Engineer: The target is an inclusion body family protein from Pseudomonadota.

Target sequence: MVTVNSRVDSARASSHITINVMTVIDVAAIIDELKAQEKKLGQTPDTATSIGHKYIYMSSDDPRGWSVGNDPGNITLNAHVGDTLSFFCASTSDNSEYAAFIYRLTGGDPHLDPSHVEVIKLQNAAQPTPSNGYPFTTAPVAFSSCDAKVAQQGQAKNFYVWAALFTLDDSGEKQVLAGYVKWDPTVNVA

Starting minibinder: GNFYRRVINFRDFFLIVFLGPIRDASGRDVLRLSVLLVDKDRKGSQLMIDGVEAFKPVDYEIDGRRFRFTPYEDDAGNISIEVEQL

A model of the two together, with the target as the first chain:
Amino acid sequence: MVTVNSRVDSARASSHITINVMTVIDVAAIIDELKAQEKKLGQTPDTATSIGHKYIYMSSDDPRGWSVGNDPGNITLNAHVGDTLSFFCASTSDNSEYAAFIYRLTGGDPHLDPSHVEVIKLQNAAQPTPSNGYPFTTAPVAFSSCDAKVAQQGQAKNFYVWAALFTLDDSGEKQVLAGYVKWDPTVNVA
Amino acid sequence: GNFYRRVINFRDFFLIVFLGPIRDASGRDVLRLSVLLVDKDRKGSQLMIDGVEAFKPVDYEIDGRRFRFTPYEDDAGNISIEVEQL
């Protein structure tokens, strides 16, 4: 009997996909609400201030469909086990004035398995330089996304999204770190 | 795949827009327009349309507001969209 090594082509089959989840953060409203409550933003990545999802708006490109209820701070996806959820964010001004970046995902066991931050860098992205012209015509630009693998269908509990918030300085020319927040959206994997 | 995403502000609401290729359940690649409209009361309304085509405007209503979406594609395959409230 001749034994033939067959290459299993199922590893090439795209049964697992990446689903993007856009998270829009109303940075100004969050900062104003915390100020009204006499709360301060956490000043280190590990001391993020807990917030609600009132000023958080989620959407997706999930090819199997997605939905938010009356509260866009929560999302239902039709992901399958083994899929990756890639969380992106921007401020309500699309980071053009206030800005936000997700830097960490935690929790969500057993439904979600947060894995790592993916930083996307363009080494020579064209930049309008603010005032000095150096490194003026091109500069590295980094974007971040954070991934979580879908490990089990159902409603993820104690799943936290952590973000750095940026405001404009007094001159209006420069985005400066205001601090760190975290919140626990409901992510239902239907 | 290459996709486009933006937050587009209007006077009293904003849109979160995705435009990009997806593979549907039958294995075909189509261009999906996915929109969330957020009104001044933070209420969300969504639209999801498969099979939009570059350079062909489409009109849709979201939460009682009419919009024209015009997808674009450049020679490098980058995609974008123009949005006009009608």

All structures and effects on binding here come from a prediction model, not from experiments.

What does F14I/R42W do to the binder?

Analyst: Predicted affinity falls steeply. In the starting design, F14 rests against the target's V24, Y57 and T92, while R42 lies along its K54, Y55 and Y57. Tryptophan removes a positive charge near K54, but the model cannot place this variant reliably, so the cause is unclear.

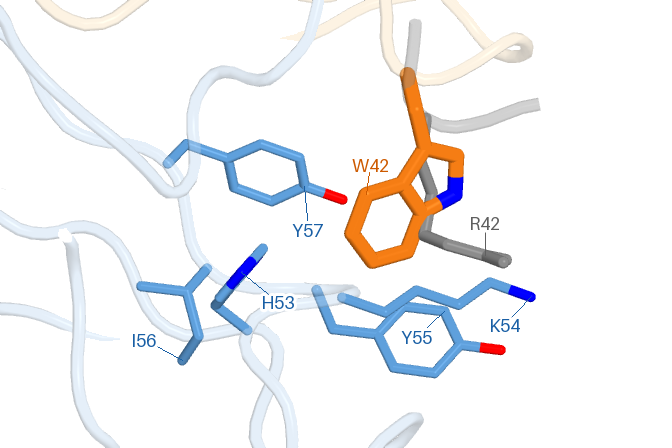
R42W near target K54, Y55 and Y57, with the old side chain in gray, the new one in orange and target residues in blue. Only one of the repeated predictions is pictured each time, with dashes for its possible hydrogen bonds; a bond that most other predictions lack is treated as absent in the text.

Engineer: And R6H/F18Y?

Analyst: The calculation strongly disfavors it. R6's salt bridge to target D94 becomes a hydrogen bond from histidine. Y18 hydrogen-bonds to target D61 but gives up phenylalanine's contacts with N20, M22 and S60, and binder F14 loses target V24. The new polar bonds probably fail to repay the lost charge pairing and packing.

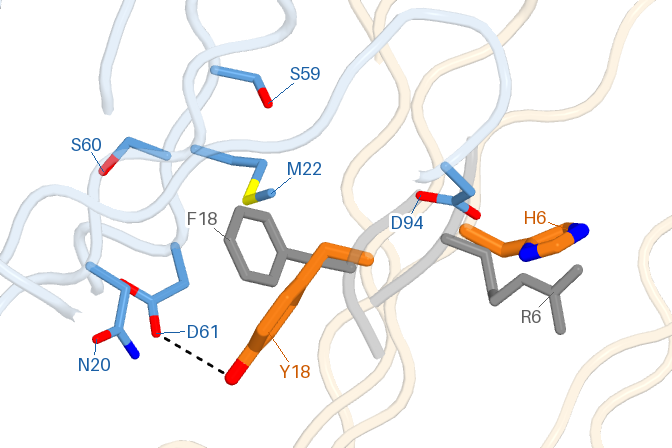
F18Y and R6H with target N20, M22, S60, D61 and D94.

Engineer: What about N9I/Q46V?

Analyst: Predicted affinity drops sharply, and no dependable complex emerges. N9 hydrogen-bonds to the target backbone at T92, and Q46 does so at W66 and V68. Hydrocarbon side chains cannot make those bonds, which may explain the loss.

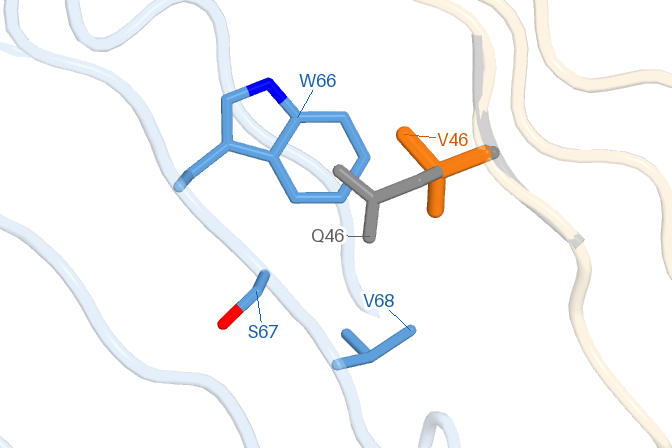
Q46V laid onto the earlier pose, beside target W66, S67 and V68.

Engineer: How does V7A/I16V fare?

Analyst: It is heavily disfavored by the calculation, with its placement uncertain. In the baseline, V7 touches target V24, T92 and D94, and I16 covers M22, V24 and Y57. Shortening both plausibly leaves this largely hydrophobic patch underfilled.

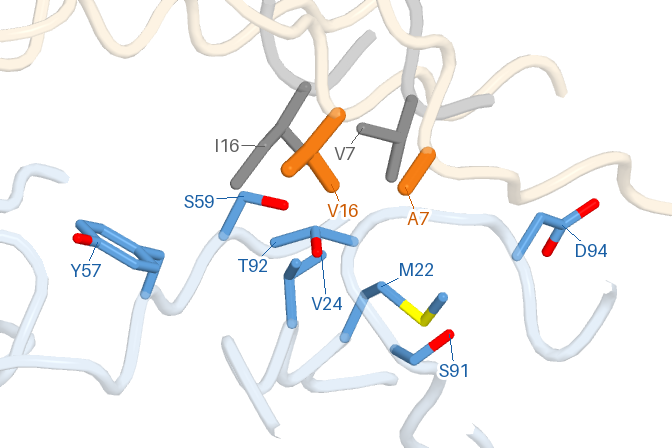
V7A and I16V with target M22, V24, Y57, T92 and D94.

Engineer: What happens with F14Y/R42I?

Analyst: There is a large fall in predicted affinity. Tyrosine adds a hydroxyl to the ring beside target V24, Y57 and T92, and isoleucine lacks arginine's reach along K54 and Y55. Either could matter, but there is no trustworthy model of the complex to check.

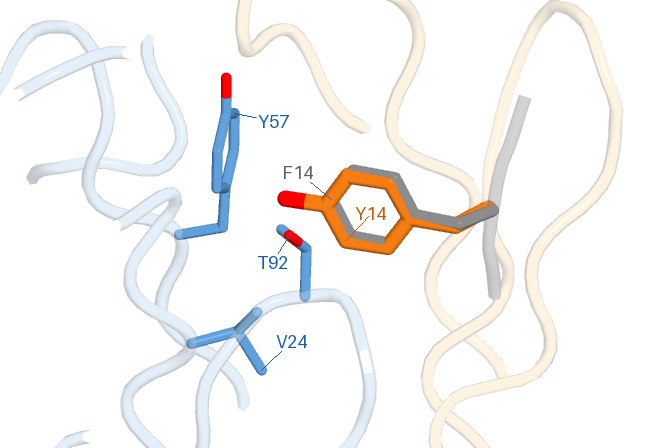
F14Y laid onto the earlier pose, near target V24, Y57 and T92.

Engineer: And V7L/I16E?

Analyst: Predicted affinity falls a long way, again without a reliable placement. Leucine enlarges position 7, and glutamate puts a charge where I16 meets target M22, V24 and Y57. Burying that charge would likely be costly, though its effect is not isolated here.

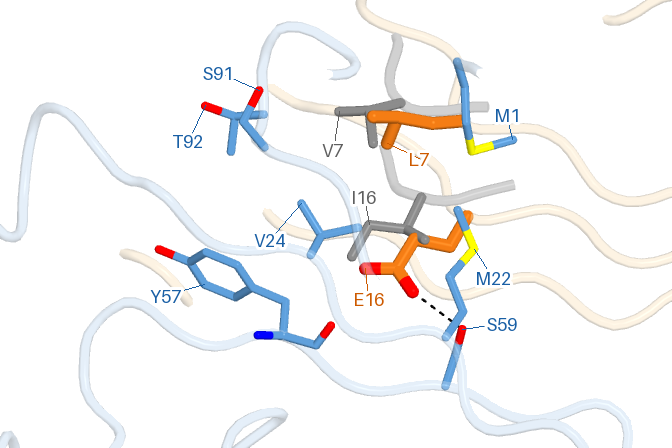
I16E and V7L with target M22, V24, Y57 and T92.

Engineer: What does F3M/F18M give?

Analyst: Predicted affinity rises substantially, and this variant becomes the baseline. Both methionines keep the phenylalanines' target partners: N20 and F88 for the loop residue M3, and N20, M22, S60 and D61 for the strand residue M18. Flexible chains may fit this surface better than rigid rings. Elsewhere, binder R42 gains a hydrogen bond to target Y57 and binder M48 reaches target W66, though some other contacts lapse. The two substitutions share the credit.

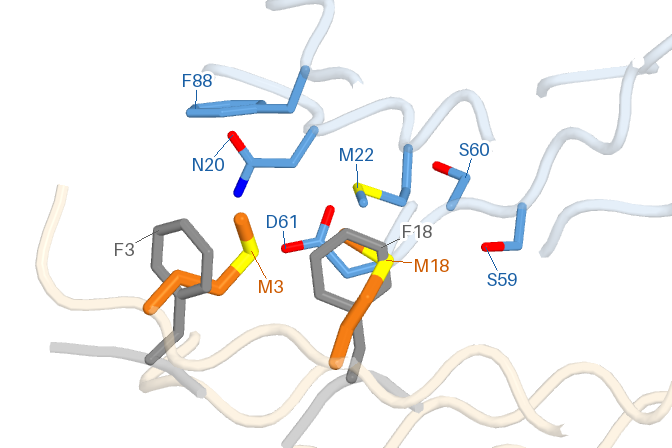
F18M and F3M with target N20, M22, S60, D61 and F88.

Engineer: From there, what about R5D/I16L?

Analyst: The calculation disfavors it. D5 still touches target M22 and F88, and L16 keeps M22, V24 and Y57. However, aspartate brings a negative charge close to target D94. Repulsion is a reasonable suspect, although leucine's different branching could also contribute.

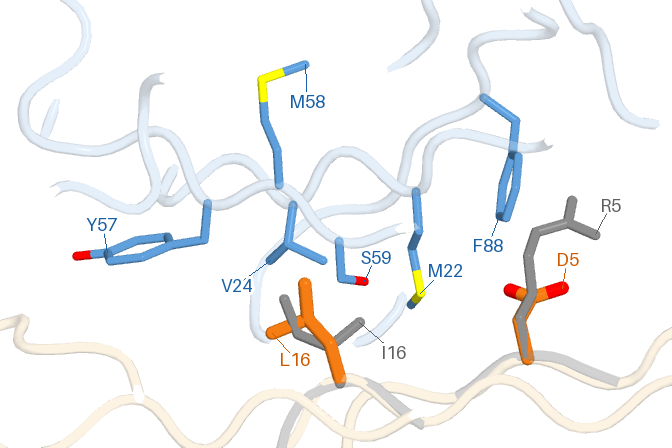
I16L and R5D with target M22, V24, Y57 and F88, the old binder laid onto the new pose.

Engineer: How about M18S/R42D?

Analyst: Predicted affinity plunges, and the binding arrangement becomes uncertain. Serine is probably too small to replace M18 across target N20, M22, S60 and D61. Aspartate might seem a good partner for target K54, but it is much shorter than R42, which in the baseline hydrogen-bonds to Y57 and the backbone of K54.

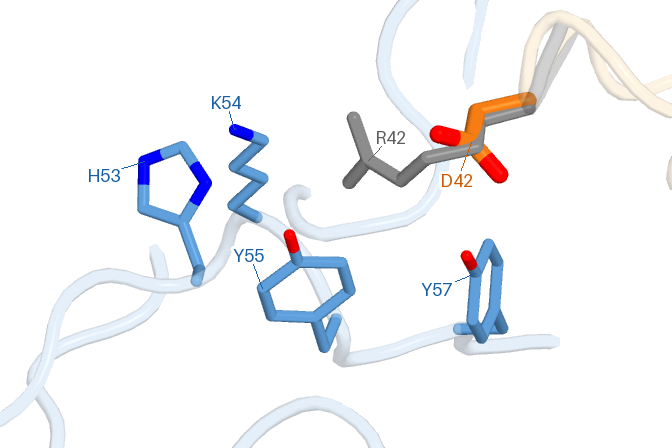
R42D laid onto the earlier pose, beside target K54, Y55 and Y57.

Engineer: And R5N/S34V?

Analyst: Predicted affinity is essentially unchanged, so the baseline stays. N5 keeps target M22 but loses F88. V34 trades serine's hydrogen bond to the backbone of target S60 for packing against D61 and W66. Gains and losses may cancel.

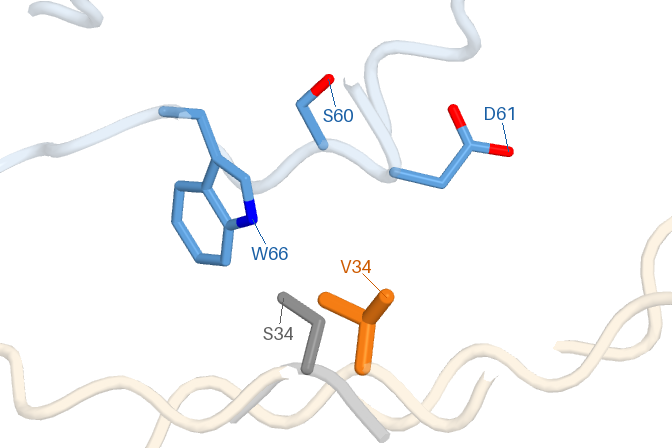
S34V among target S60, D61 and W66.

Engineer: What comes of R5K/I16M?

Analyst: The calculation rates it about level with the baseline, and it is not kept. Lysine preserves the charge and the contacts with target M22 and F88. M16 retains isoleucine's partners and also reaches target M58, so a longer hydrophobic chain seems to be tolerated there.

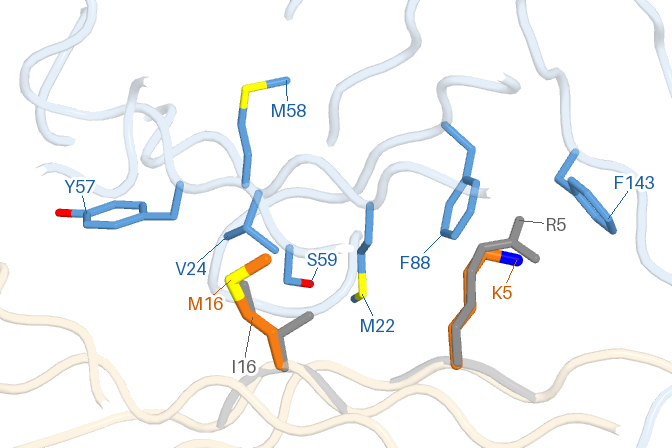
I16M and R5K with target M22, V24, Y57, M58 and F88, the old binder laid onto the new pose.

Engineer: And R5Q/R42W?

Analyst: This one is strongly disfavored by the calculation and has no credible docked structure. Position 5 has accepted asparagine and lysine in other pairs, so suspicion falls more on position 42. A bulky, rigid ring may be unable to follow arginine's path along target K54, Y55 and Y57.

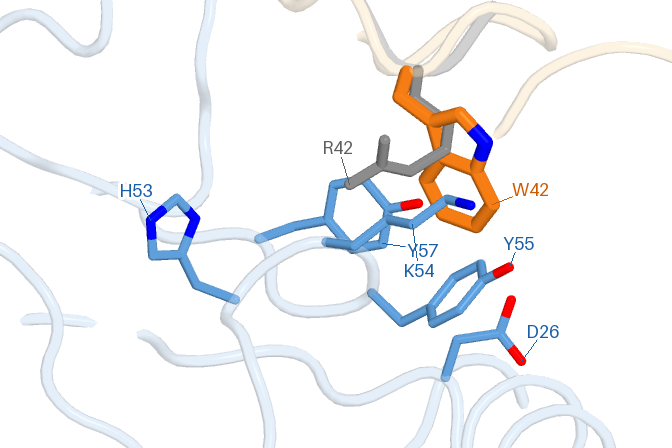
R42W laid onto the earlier pose, near target K54, Y55 and Y57.

Engineer: What is the effect of G20K/M48Q?

Analyst: It is favored by the calculation and becomes the baseline. M48 only leaned on target W66, whereas Q48 hydrogen-bonds to W66 and the backbone of D62 and lies against D61. An amide seems well suited to this polar loop. Binder K20 merely grazes target T18, N20 and D61, where glycine had no stable contact. The binder also shifts and R42 loses its hydrogen bonds, so the gain cannot be assigned to Q48 alone.

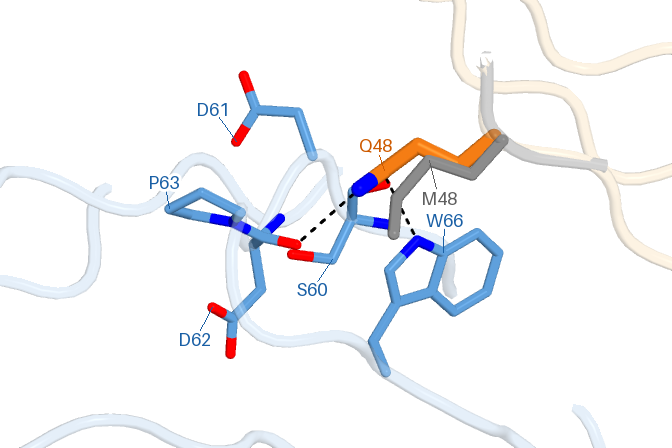
M48Q with target D61, D62, P63 and W66, the old binder laid onto the new pose.

Engineer: How does V7L/G77R compare with that?

Analyst: Predicted affinity falls. L7 still touches target V24, T92 and D94, but valine's backbone hydrogen bond to D94 is gone. As the binder moves, its F14 loses target T92, its I16 loses Y57, and its S34 no longer bonds to S60. Leucine may crowd the site. Position 77 has no lasting target contact either way, though replacing glycine could affect the fold.

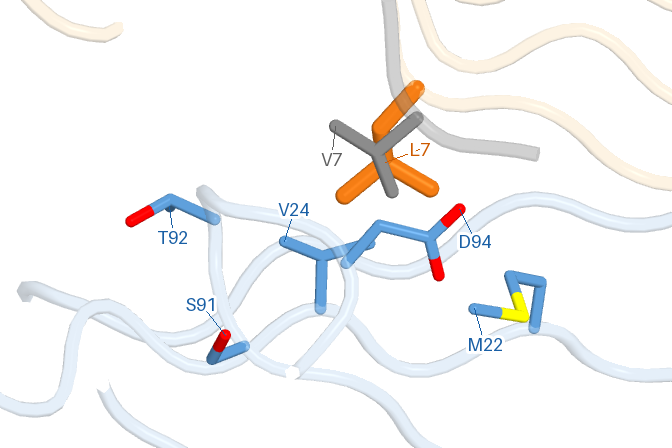
V7L beside target V24, T92 and D94.

Engineer: What about V38F/Q48H?

Analyst: The calculation disfavors it by a wide margin. F38 keeps valine's contact with target Y57 and adds V2 and P72. H48 gives up glutamine's hydrogen bonds to target D62 and W66 and instead touches the target's V4 and R7. The binder repositions, and its N9 loses the bond to target T92. The larger rings may disrupt the fit more than their new contacts help.

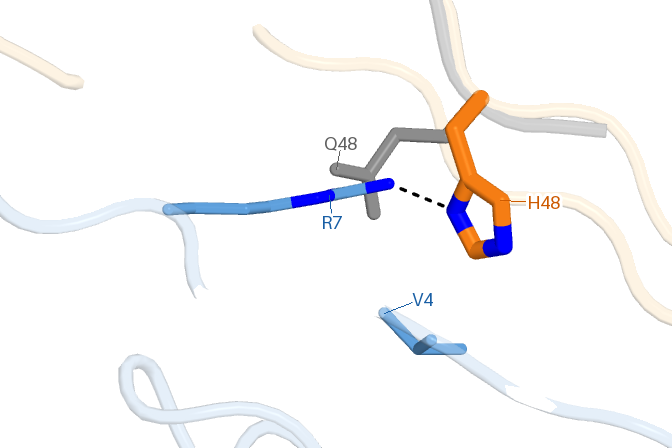
Q48H near target V4 and R7, the old binder laid onto the new pose.

Engineer: And M3L/E73Y?

Analyst: Predicted affinity holds about steady, and the baseline stays. Leucine meets target N20 and F88 as methionine does, and neither residue at position 73 engages the target consistently. The binder shifts, with R42 regaining its hydrogen bonds and S34 losing its bond to target S60.

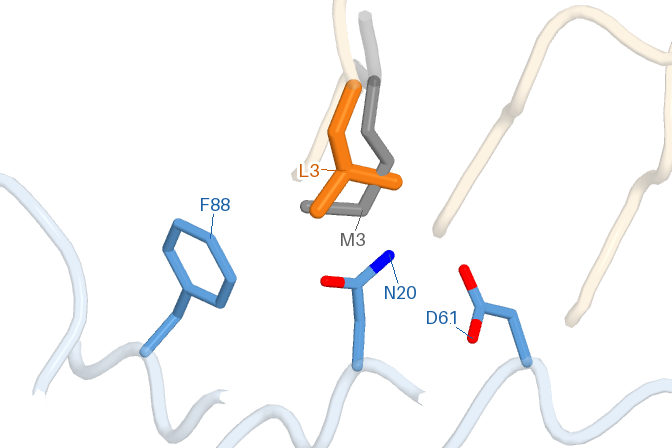
M3L with target N20, D61 and F88.

Engineer: Which design is best overall, and what does this target want?

Analyst: The best carries F3M/F18M/G20K/M48Q. Its predicted affinity is far above that of the starting design, and its interface is modelled with confidence.

Final sequence: GNMYRRVINFRDFFLIVMLKPIRDASGRDVLRLSVLLVDKDRKGSQLQIDGVEAFKPVDYEIDGRRFRFTPYEDDAGNISIEVEQL

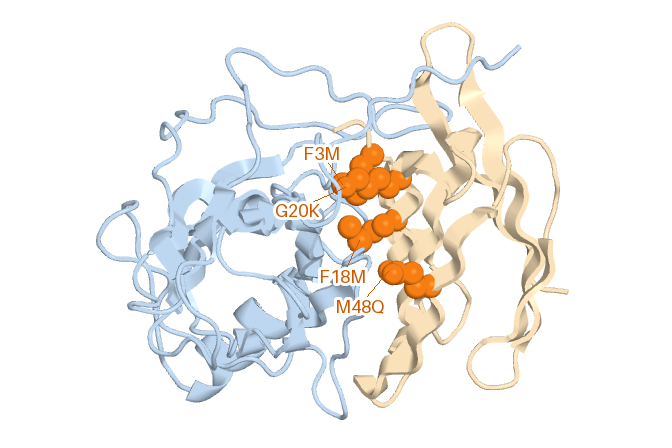
The whole final complex, with the target in pale blue, the binder in pale orange and the side chains that differ from the start as orange spheres.

The predictions favor a hydrophobic center, with binder V7, F14, I16 and V38 over the target patch formed by V24, M22, Y57 and T92. Methionine also fits at 16. Beside this, they favor methionine at 18 and methionine or leucine at 3 over the original pair of phenylalanines, facing target N20, M22 and F88.

Around that center, they favor side chains that hydrogen-bond to the target backbone: binder N9 at T92, and R32, Q46 and Q48 at the target's D61, W66 and D62. Positions 5 and 34 look more forgiving. R42 appears worth keeping despite the nearby target K54, since every variant replacing it is strongly disfavored.

The predictions argue against acidic residues at binder positions 5 and 16, shrinking the central side chains, leucine at 7, rings at 38 and 48, and hydrocarbons in place of N9 and Q46. Because every substitution comes paired with another, these single-position preferences remain inferences.